# Fitting a nanobody to a surface of mixed charge and grease

How does a binder cover hydrophobic side chains when charged ones sit right beside them? Burying leucine or valine is favorable, but burying glutamate or lysine without a partner costs energy. This problem arises on our target, a polymerase beta nucleotidyltransferase domain-containing protein from Burkholderiales. All structures and binding changes here are computed, not measured.

Target sequence: MRYGLSSQVIEQLRTVFSKYPTIEVVYLFGSRASGHFKDGSDIDLAVVASAMTESNFNSLWNEIDALPLVFKVDCIHFEKLENEALKKNILKNGVQFYPA

Starting nanobody: QVQLVESGGGLVQAGDSLRLACAASGITSAIRWMGWFRQAPGKEREYIARIPTSDGKTYYADSVKGRYTISRDNAKNTAYLQMNSLKPEDTANYYCAARVLLVVGGDRELPLYWGQGTQVTVSS

Co-folded model of the target and the binder:
Amino acid sequence: MRYGLSSQVIEQLRTVFSKYPTIEVVYLFGSRASGHFKDGSDIDLAVVASAMTESNFNSLWNEIDALPLVFKVDCIHFEKLENEALKKNILKNGVQFYPA
Amino acid sequence: QVQLVESGGGLVQAGDSLRLACAASGITSAIRWMGWFRQAPGKEREYIARIPTSDGKTYYADSVKGRYTISRDNAKNTAYLQMNSLKPEDTANYYCAARVLLVVGGDRELPLYWGQGTQVTVSS
Repeated sequence: MRYGLSSQVIEQLRTVFSKYPTIEVVYLFGSRASGHFKDGSDIDLAVVASAMTESNFNSLWNEIDALPLVFKVDCIHFEKLENEALKKNILKNGVQFYPA
Repeated sequence: QVQLVESGGGLVQAGDSLRLACAASGITSAIRWMGWFRQAPGKEREYIARIPTSDGKTYYADSVKGRYTISRDNAKNTAYLQMNSLKPEDTANYYCAARVLLVVGGDRELPLYWGQGTQVTVSS
């Protein structure tokens, strides 16, 4: 298990990301990245994709939401974040989730 | 800190091929990927293709898949865009872009650098 997640969960998420060529990298952040997670902790993902349209991101979000996962997955579009401290934290402490 | 210079644009006829080059200089070891965008008059800038420096796997927009090929010469820090079967709708300014990872004072930044563009005009 990585980040408290099975390889099946990780592969399901990565398979969805692979459908979007504008995705440059996805960082895992939050409690699962720091190792301070519980079994039910959210999966926090930051998608770096400067060329991704709002429509593309909505499609990505819908595909993630449709996965048969017991976890809440929070995907954020990195370039749309206004919180600069969060952006710095993601870049400093986040773990590259995709590509593998 | 990274400078990008495009070349190879021009006027061609529909069905022709054209090869663009983008030479990178400066702190080129920090480049995470090089890529191409285009902008037709009155339209938003459109993603075309990119190639990461790590594994060289290529990524393309659906609009050009099968017609365009991106490649990179690591020794020359140069990315190429081979454009085949050109159509009038491919007429645009083509811009080179590079994603760079900078570490300044313990902070990480992911700036995106742009070239000045090279015009490609495809006549019918």

Numbering runs sequentially along each chain, without an antibody scheme. Initially, the nanobody's Trp33, Arg50 and Arg99 converge on target Glu24, while its CDR3 loop reaches target Val48, Glu79, Lys88 and Leu91. Each candidate carries mutations to the template, the best nanobody so far.

## Candidate 1

With arginine in place of Trp33 and tryptophan in place of Gly106, does the nanobody gain or lose affinity?

Prediction: It loses a great deal.

In the template, CDR1's Trp33 packs against target Glu24 and hydrogen-bonds to it, while Gly106 has no steady contact. Arginine could pair with glutamate, but lacks the broad ring, and replacing glycine may restrict CDR3. No reliable pose emerges to distinguish these possibilities.

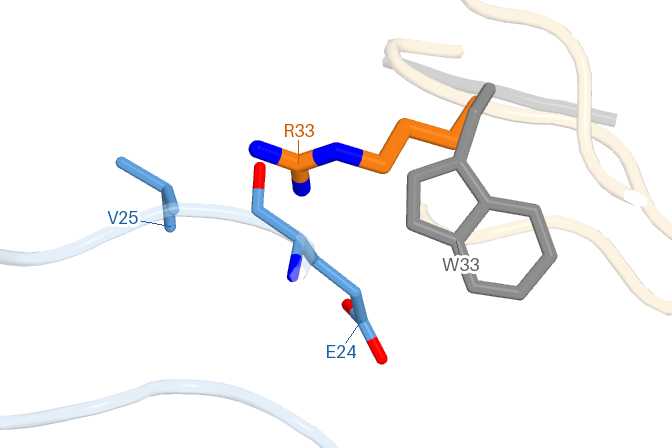
Arginine in place of Trp33, overlaid on the template's pose near target Glu24 and Val25, with the old side chain gray, the new orange and target residues blue. Dashes in these pictures mark polar contacts in a single prediction; the text follows the consensus of the predictions, so the two can differ.

## Candidate 2

Is there any binding benefit from phenylalanine in place of both Leu101 and Arg108?

Prediction: Yes, a benefit, and this becomes the template.

Leu101 has no steady contact, whereas Phe101 rests against target Leu91. Position 108 gives up a hydrogen bond to Leu91's backbone, but keeps its packing there and adds target Lys92. Aromatic rings plausibly suit this helix, covering leucine and the hydrocarbon stem of lysine.

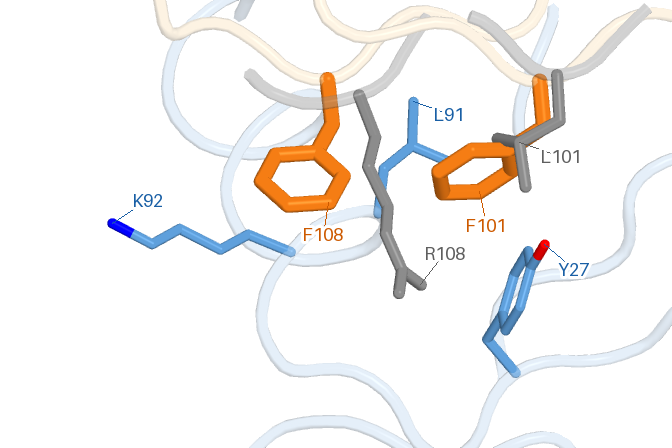
Phenylalanine in place of Leu101 and Arg108, with target Tyr27, Leu91 and Lys92.

## Candidate 3

Do threonine in place of Val100, leucine in place of Asp107 and arginine in place of Phe108 make binding less effective?

Prediction: Yes, far less effective.

Leucine cannot reproduce Asp107's salt bridge to target Lys88, and the ring at 108 is gone. Val100 has no steady contact to lose. Since the starting design accommodates Arg108, the missing charge pair is a reasonable suspect, though the pose is too uncertain to check.

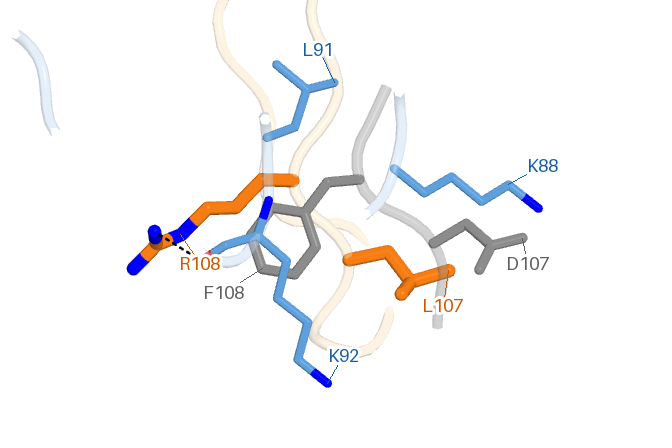
Arginine in place of Phe108 and leucine in place of Asp107, with target Lys88, Leu91 and Lys92.

## Candidate 4

What should we expect from arginine in place of both Tyr59 and Phe101, with tyrosine in place of Arg99?

Prediction: Binding is likely much impaired relative to the template.

Arg99 forms salt bridges with target Glu24 and Glu79, which neutral tyrosine cannot replace. Position 101 also brings charge to where a ring covers target Leu91, while Tyr59 only grazes target Pro21. The new arrangement is unresolved.

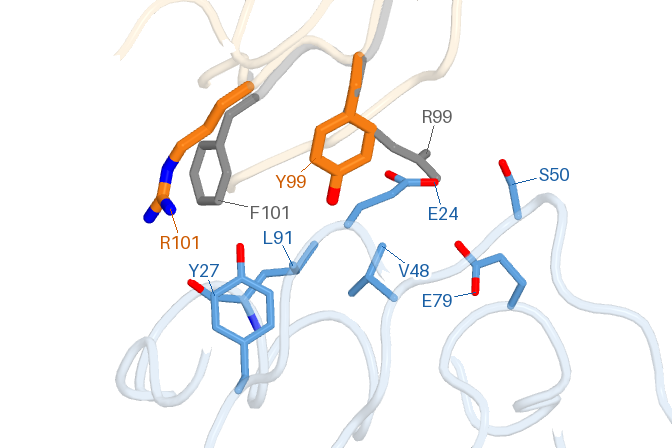
Tyrosine in place of Arg99 and arginine in place of Phe101, overlaid near target Glu24, Glu79 and Leu91.

## Candidate 5

Do asparagine in place of Asp107 and valine in place of Leu110 help or harm binding?

Prediction: They harm it severely.

Both look conservative, yet the model finds no dependable placement. Asparagine keeps aspartate's shape without the charge that attracts target Lys88. Valine is shorter than leucine and may fail to span target Val48 and Leu91.

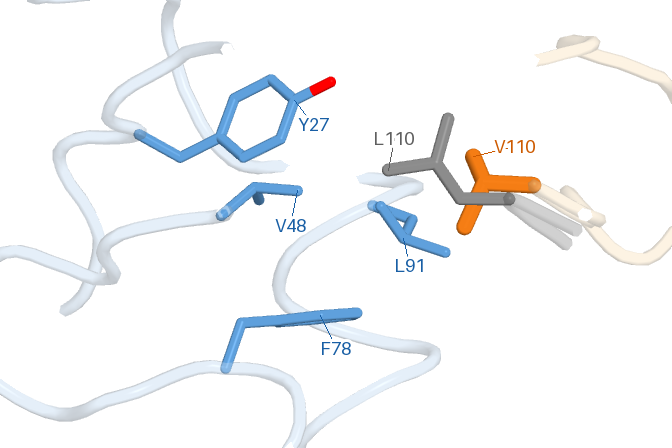
Valine in place of Leu110, overlaid near target Val48, Phe78 and Leu91.

## Candidate 6

Does affinity rise or fall with tyrosine in place of Arg99, valine in place of Phe108 and glycine in place of Glu109?

Prediction: It falls sharply.

The charge facing the target's two glutamates disappears, and valine offers less surface to target Leu91 and Lys92. Glu109 only brushes the target, but glycine might loosen the loop. Without a credible pose, these remain inferences.

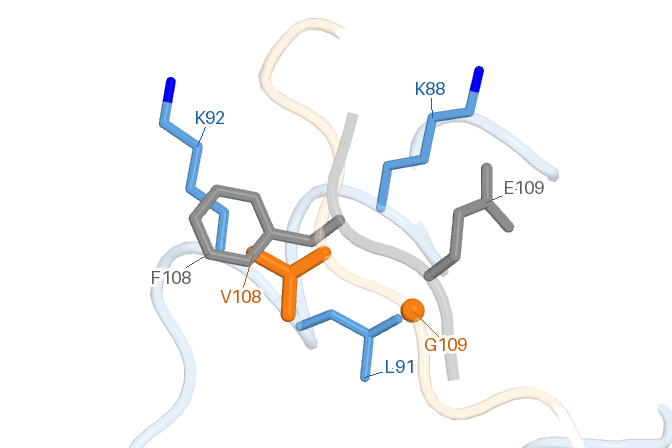
Valine in place of Phe108 and glycine in place of Glu109, overlaid near target Lys88, Leu91 and Lys92.

## Candidate 7

Does binding benefit from tyrosine in place of Arg99 and asparagine in place of Asp107?

Prediction: No, the pair is a major liability.

Both replacements can hydrogen-bond, but neither is charged, so the salt bridges to target Glu24, Glu79 and Lys88 cannot survive. The complex becomes uncertain, suggesting that polarity alone is insufficient at one or both positions.

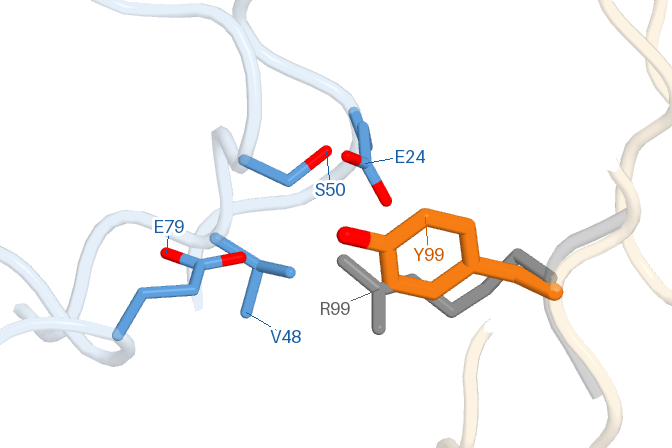
Tyrosine in place of Arg99, overlaid near target Glu24 and Glu79.

## Candidate 8

Is binding weakened by glutamate in place of Tyr59, histidine in place of Asp107 and tyrosine in place of Phe108?

Prediction: Yes, greatly.

Histidine offers target Lys88 no negative charge. Tyrosine keeps the ring at 108 but adds a hydroxyl that may be awkward beside target Leu91, and position 59 trades a light touch on target Pro21 for a charge. No convincing pose identifies the culprit.

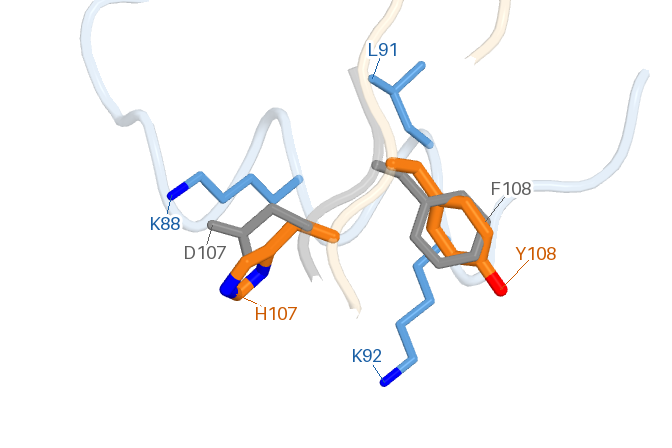
Tyrosine in place of Phe108 and histidine in place of Asp107, overlaid near target Lys88, Leu91 and Lys92.

## Candidate 9

How should binding compare with proline in place of Arg50, glycine in place of Leu110 and phenylalanine in place of Leu112?

Prediction: It is likely far worse than the template's.

Arg50 hydrogen-bonds to the backbone of target Pro21 and Ile23. Proline cannot, and may distort the nanobody's strand. Glycine removes the side chain covering target Val48 and Leu91, while position 112, barely reaching target Ser50, grows bulkier. Docking is left undetermined.

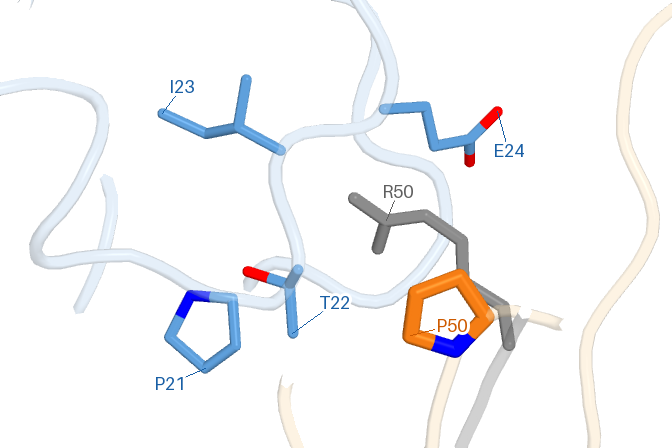
Proline in place of Arg50, overlaid near target Pro21, Ile23 and Glu24.

## Candidate 10

Do leucine in place of Phe101 and aspartate in place of Glu109 help or hurt?

Prediction: Neither, really, so the template stays.

Position 101 loses its hold on target Leu91. The shorter acid at 109 still skims Leu91 but no longer reaches target Lys88. This hints that Phe108 matters more than Phe101 in candidate 2, although the accompanying mutation prevents a clean comparison.

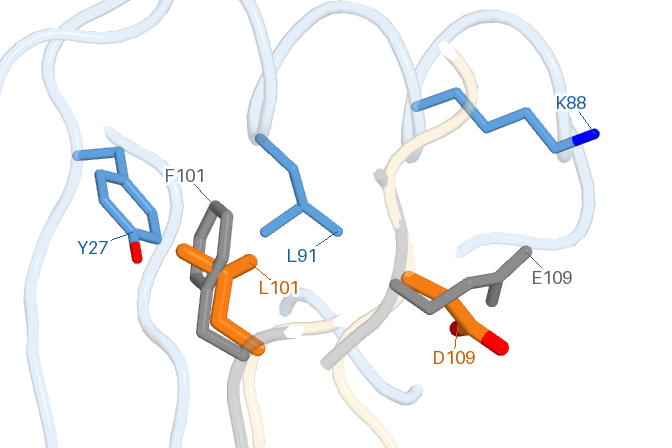
Aspartate in place of Glu109 and leucine in place of Phe101, with target Tyr27, Lys88 and Leu91.

## Candidate 11

Is affinity gained or lost with threonine in place of Leu110 and tyrosine in place of Leu112?

Prediction: Much is lost.

Threonine is shorter and more polar than leucine, probably a poor match for target Val48 and Leu91. Tyrosine may also crowd the margin near target Ser50. The model cannot settle on a binding geometry.

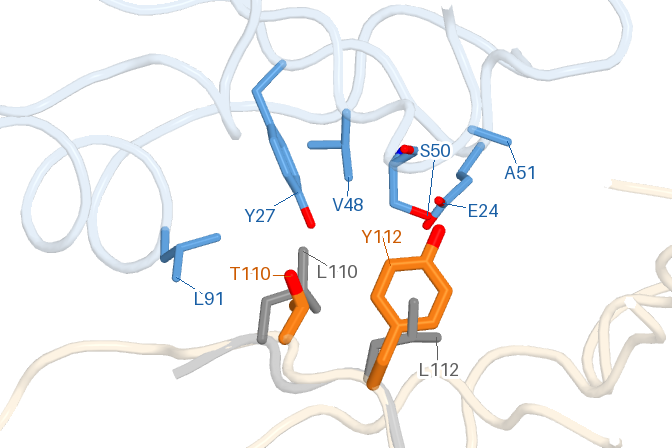
Threonine in place of Leu110 and tyrosine in place of Leu112, overlaid near target Val48, Ser50 and Leu91.

## Candidate 12

Is anything gained in binding from serine in place of Asp107 and tyrosine in place of Leu112?

Prediction: Nothing; they are a serious liability.

Serine cannot form the salt bridge to target Lys88, and the pose is again unreliable. Every aromatic tried at 112 accompanies the loss of another contact, so its own effect is unknown.

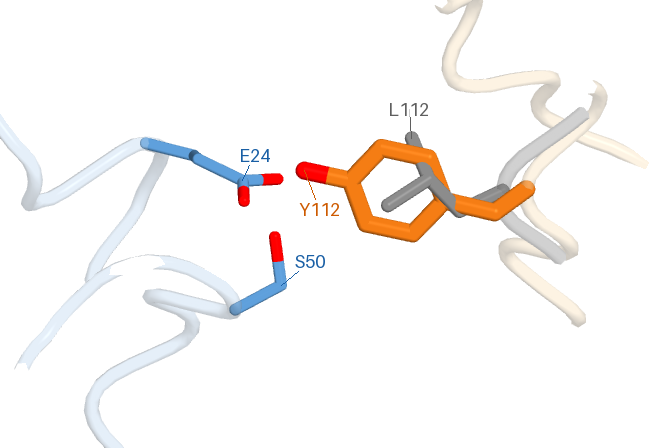
Tyrosine in place of Leu112, overlaid near target Glu24 and Ser50.

## Candidate 13

Do methionine in place of Arg50 and glutamine in place of Phe108 leave a less effective binder?

Prediction: Yes, much less effective.

Methionine keeps much of arginine's length without its hydrogen bonds to the target backbone. Glutamine puts a polar amide where a ring meets target Leu91 and Lys92. Either could matter, and no trustworthy structure separates them.

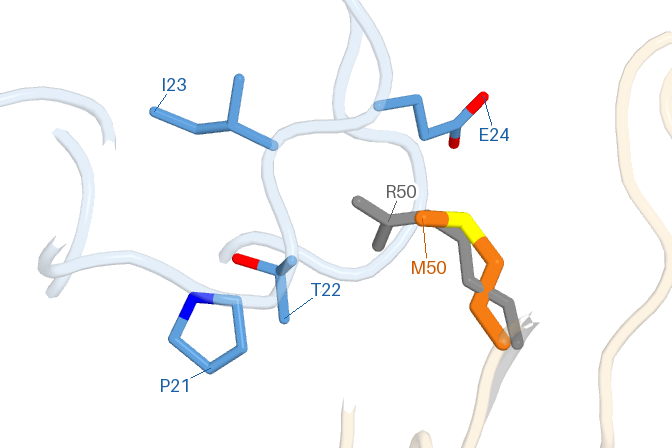
Methionine in place of Arg50, overlaid near target Pro21, Ile23 and Glu24.

## Candidate 14

What binding outcome follows from serine in place of Arg50 and tryptophan in place of Glu109?

Prediction: Likely a large improvement, giving a new template.

Trp109 packs against target Lys88, which glutamate hardly touches. The nanobody's Ser50 merely grazes target Pro21, abandoning arginine's backbone bonds, and Trp33 loses its hydrogen bond to target Glu24. Meanwhile, the nanobody's Tyr47 now packs on Pro21 and bonds to its backbone, and its Pro52 meets target Pro99.

Perhaps the small serine lets neighbors settle closer while tryptophan covers lysine's stem. Neither mutation is tested alone, but Arg50 is evidently dispensable in this combination.

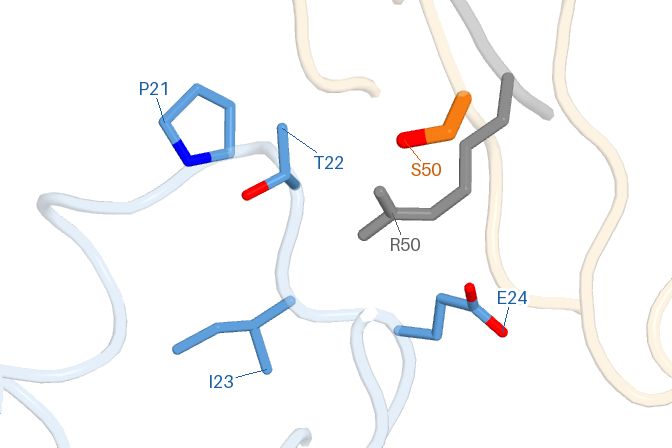
Serine in place of Arg50, with target Pro21, Thr22, Ile23 and Glu24.

## Candidate 15

Do aspartate in place of Ser29, isoleucine in place of Arg32 and arginine in place of Ser54 help or harm binding?

Prediction: They help, and all three enter the template.

Ile32 packs on target Val25, where arginine has no steady contact. Arg54 preserves serine's hydrogen bond to target Gln96 and adds packing against Gln96 and Ala100. The nanobody's Phe101 also gains target Tyr27. Broader coverage of the target's strands may explain the gain; position 29 makes no lasting contact before or after.

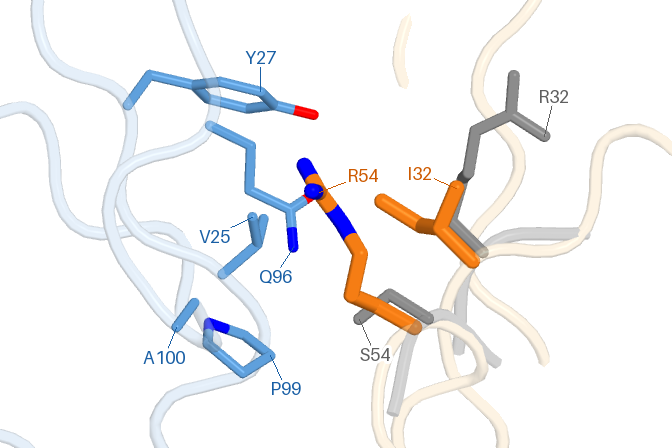
Arginine in place of Ser54 and isoleucine in place of Arg32, with target Val25, Gln96 and Ala100.

## Candidate 16

Does the nanobody gain or lose affinity with tyrosine in place of Arg99 and aspartate in place of Phe108?

Prediction: It loses heavily.

Target Glu24 and Glu79 lose their positive partner. Aspartate might attract target Lys92, but cannot cover Leu91 as a ring does. Even this template's added contacts do not secure a well-defined complex.

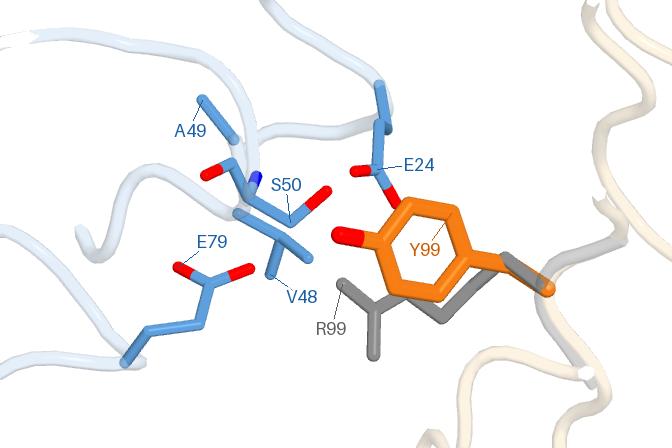
Tyrosine in place of Arg99, overlaid near target Glu24 and Glu79.

## What does this target want?

Candidate 15 is the best design, predicted to bind far better than the start, with a confidently modelled interface. It combines the mutations of candidates 2, 14 and 15.

Final nanobody: QVQLVESGGGLVQAGDSLRLACAASGITDAIIWMGWFRQAPGKEREYIASIPTRDGKTYYADSVKGRYTISRDNAKNTAYLQMNSLKPEDTANYYCAARVFLVVGGDFWLPLYWGQGTQVTVSS

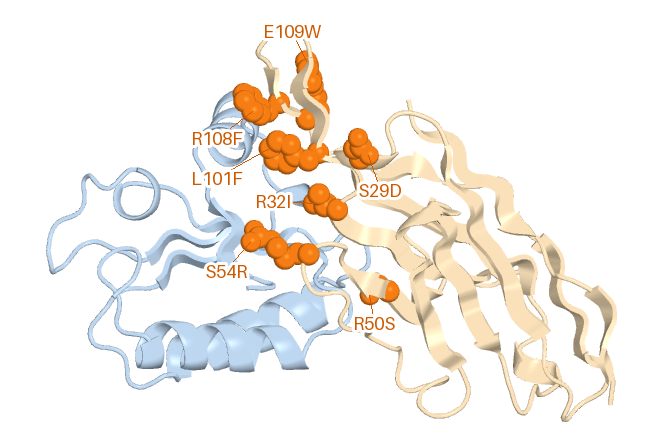
The final complex, with the target pale blue, the nanobody pale orange and side chains differing from the start as orange spheres.

The predictions favor two charge pairings: Arg99 facing target Glu24 and Glu79, and Asp107 facing target Lys88. Around these, they favor hydrophobic cover, with Leu110 across target Val48 and Leu91, Phe108 on Leu91 and Lys92, and Trp109 along Lys88. Phe101 adds packing but seems less critical.

Outside CDR3, the favored design keeps Trp33 against target Glu24, Phe37 on target Ala51 and Tyr47 on target Pro21. It has a small serine at 50, a hydrophobic Ile32 on target Val25, and a long hydrogen-bonding Arg54 at target Gln96.

The predictions argue against neutralizing positions 99 or 107, shrinking Leu110, or putting small or polar residues at 108. Because mutations always arrive together, these are recurring patterns rather than isolated effects: keep the charges paired, and cover the hydrocarbon around them.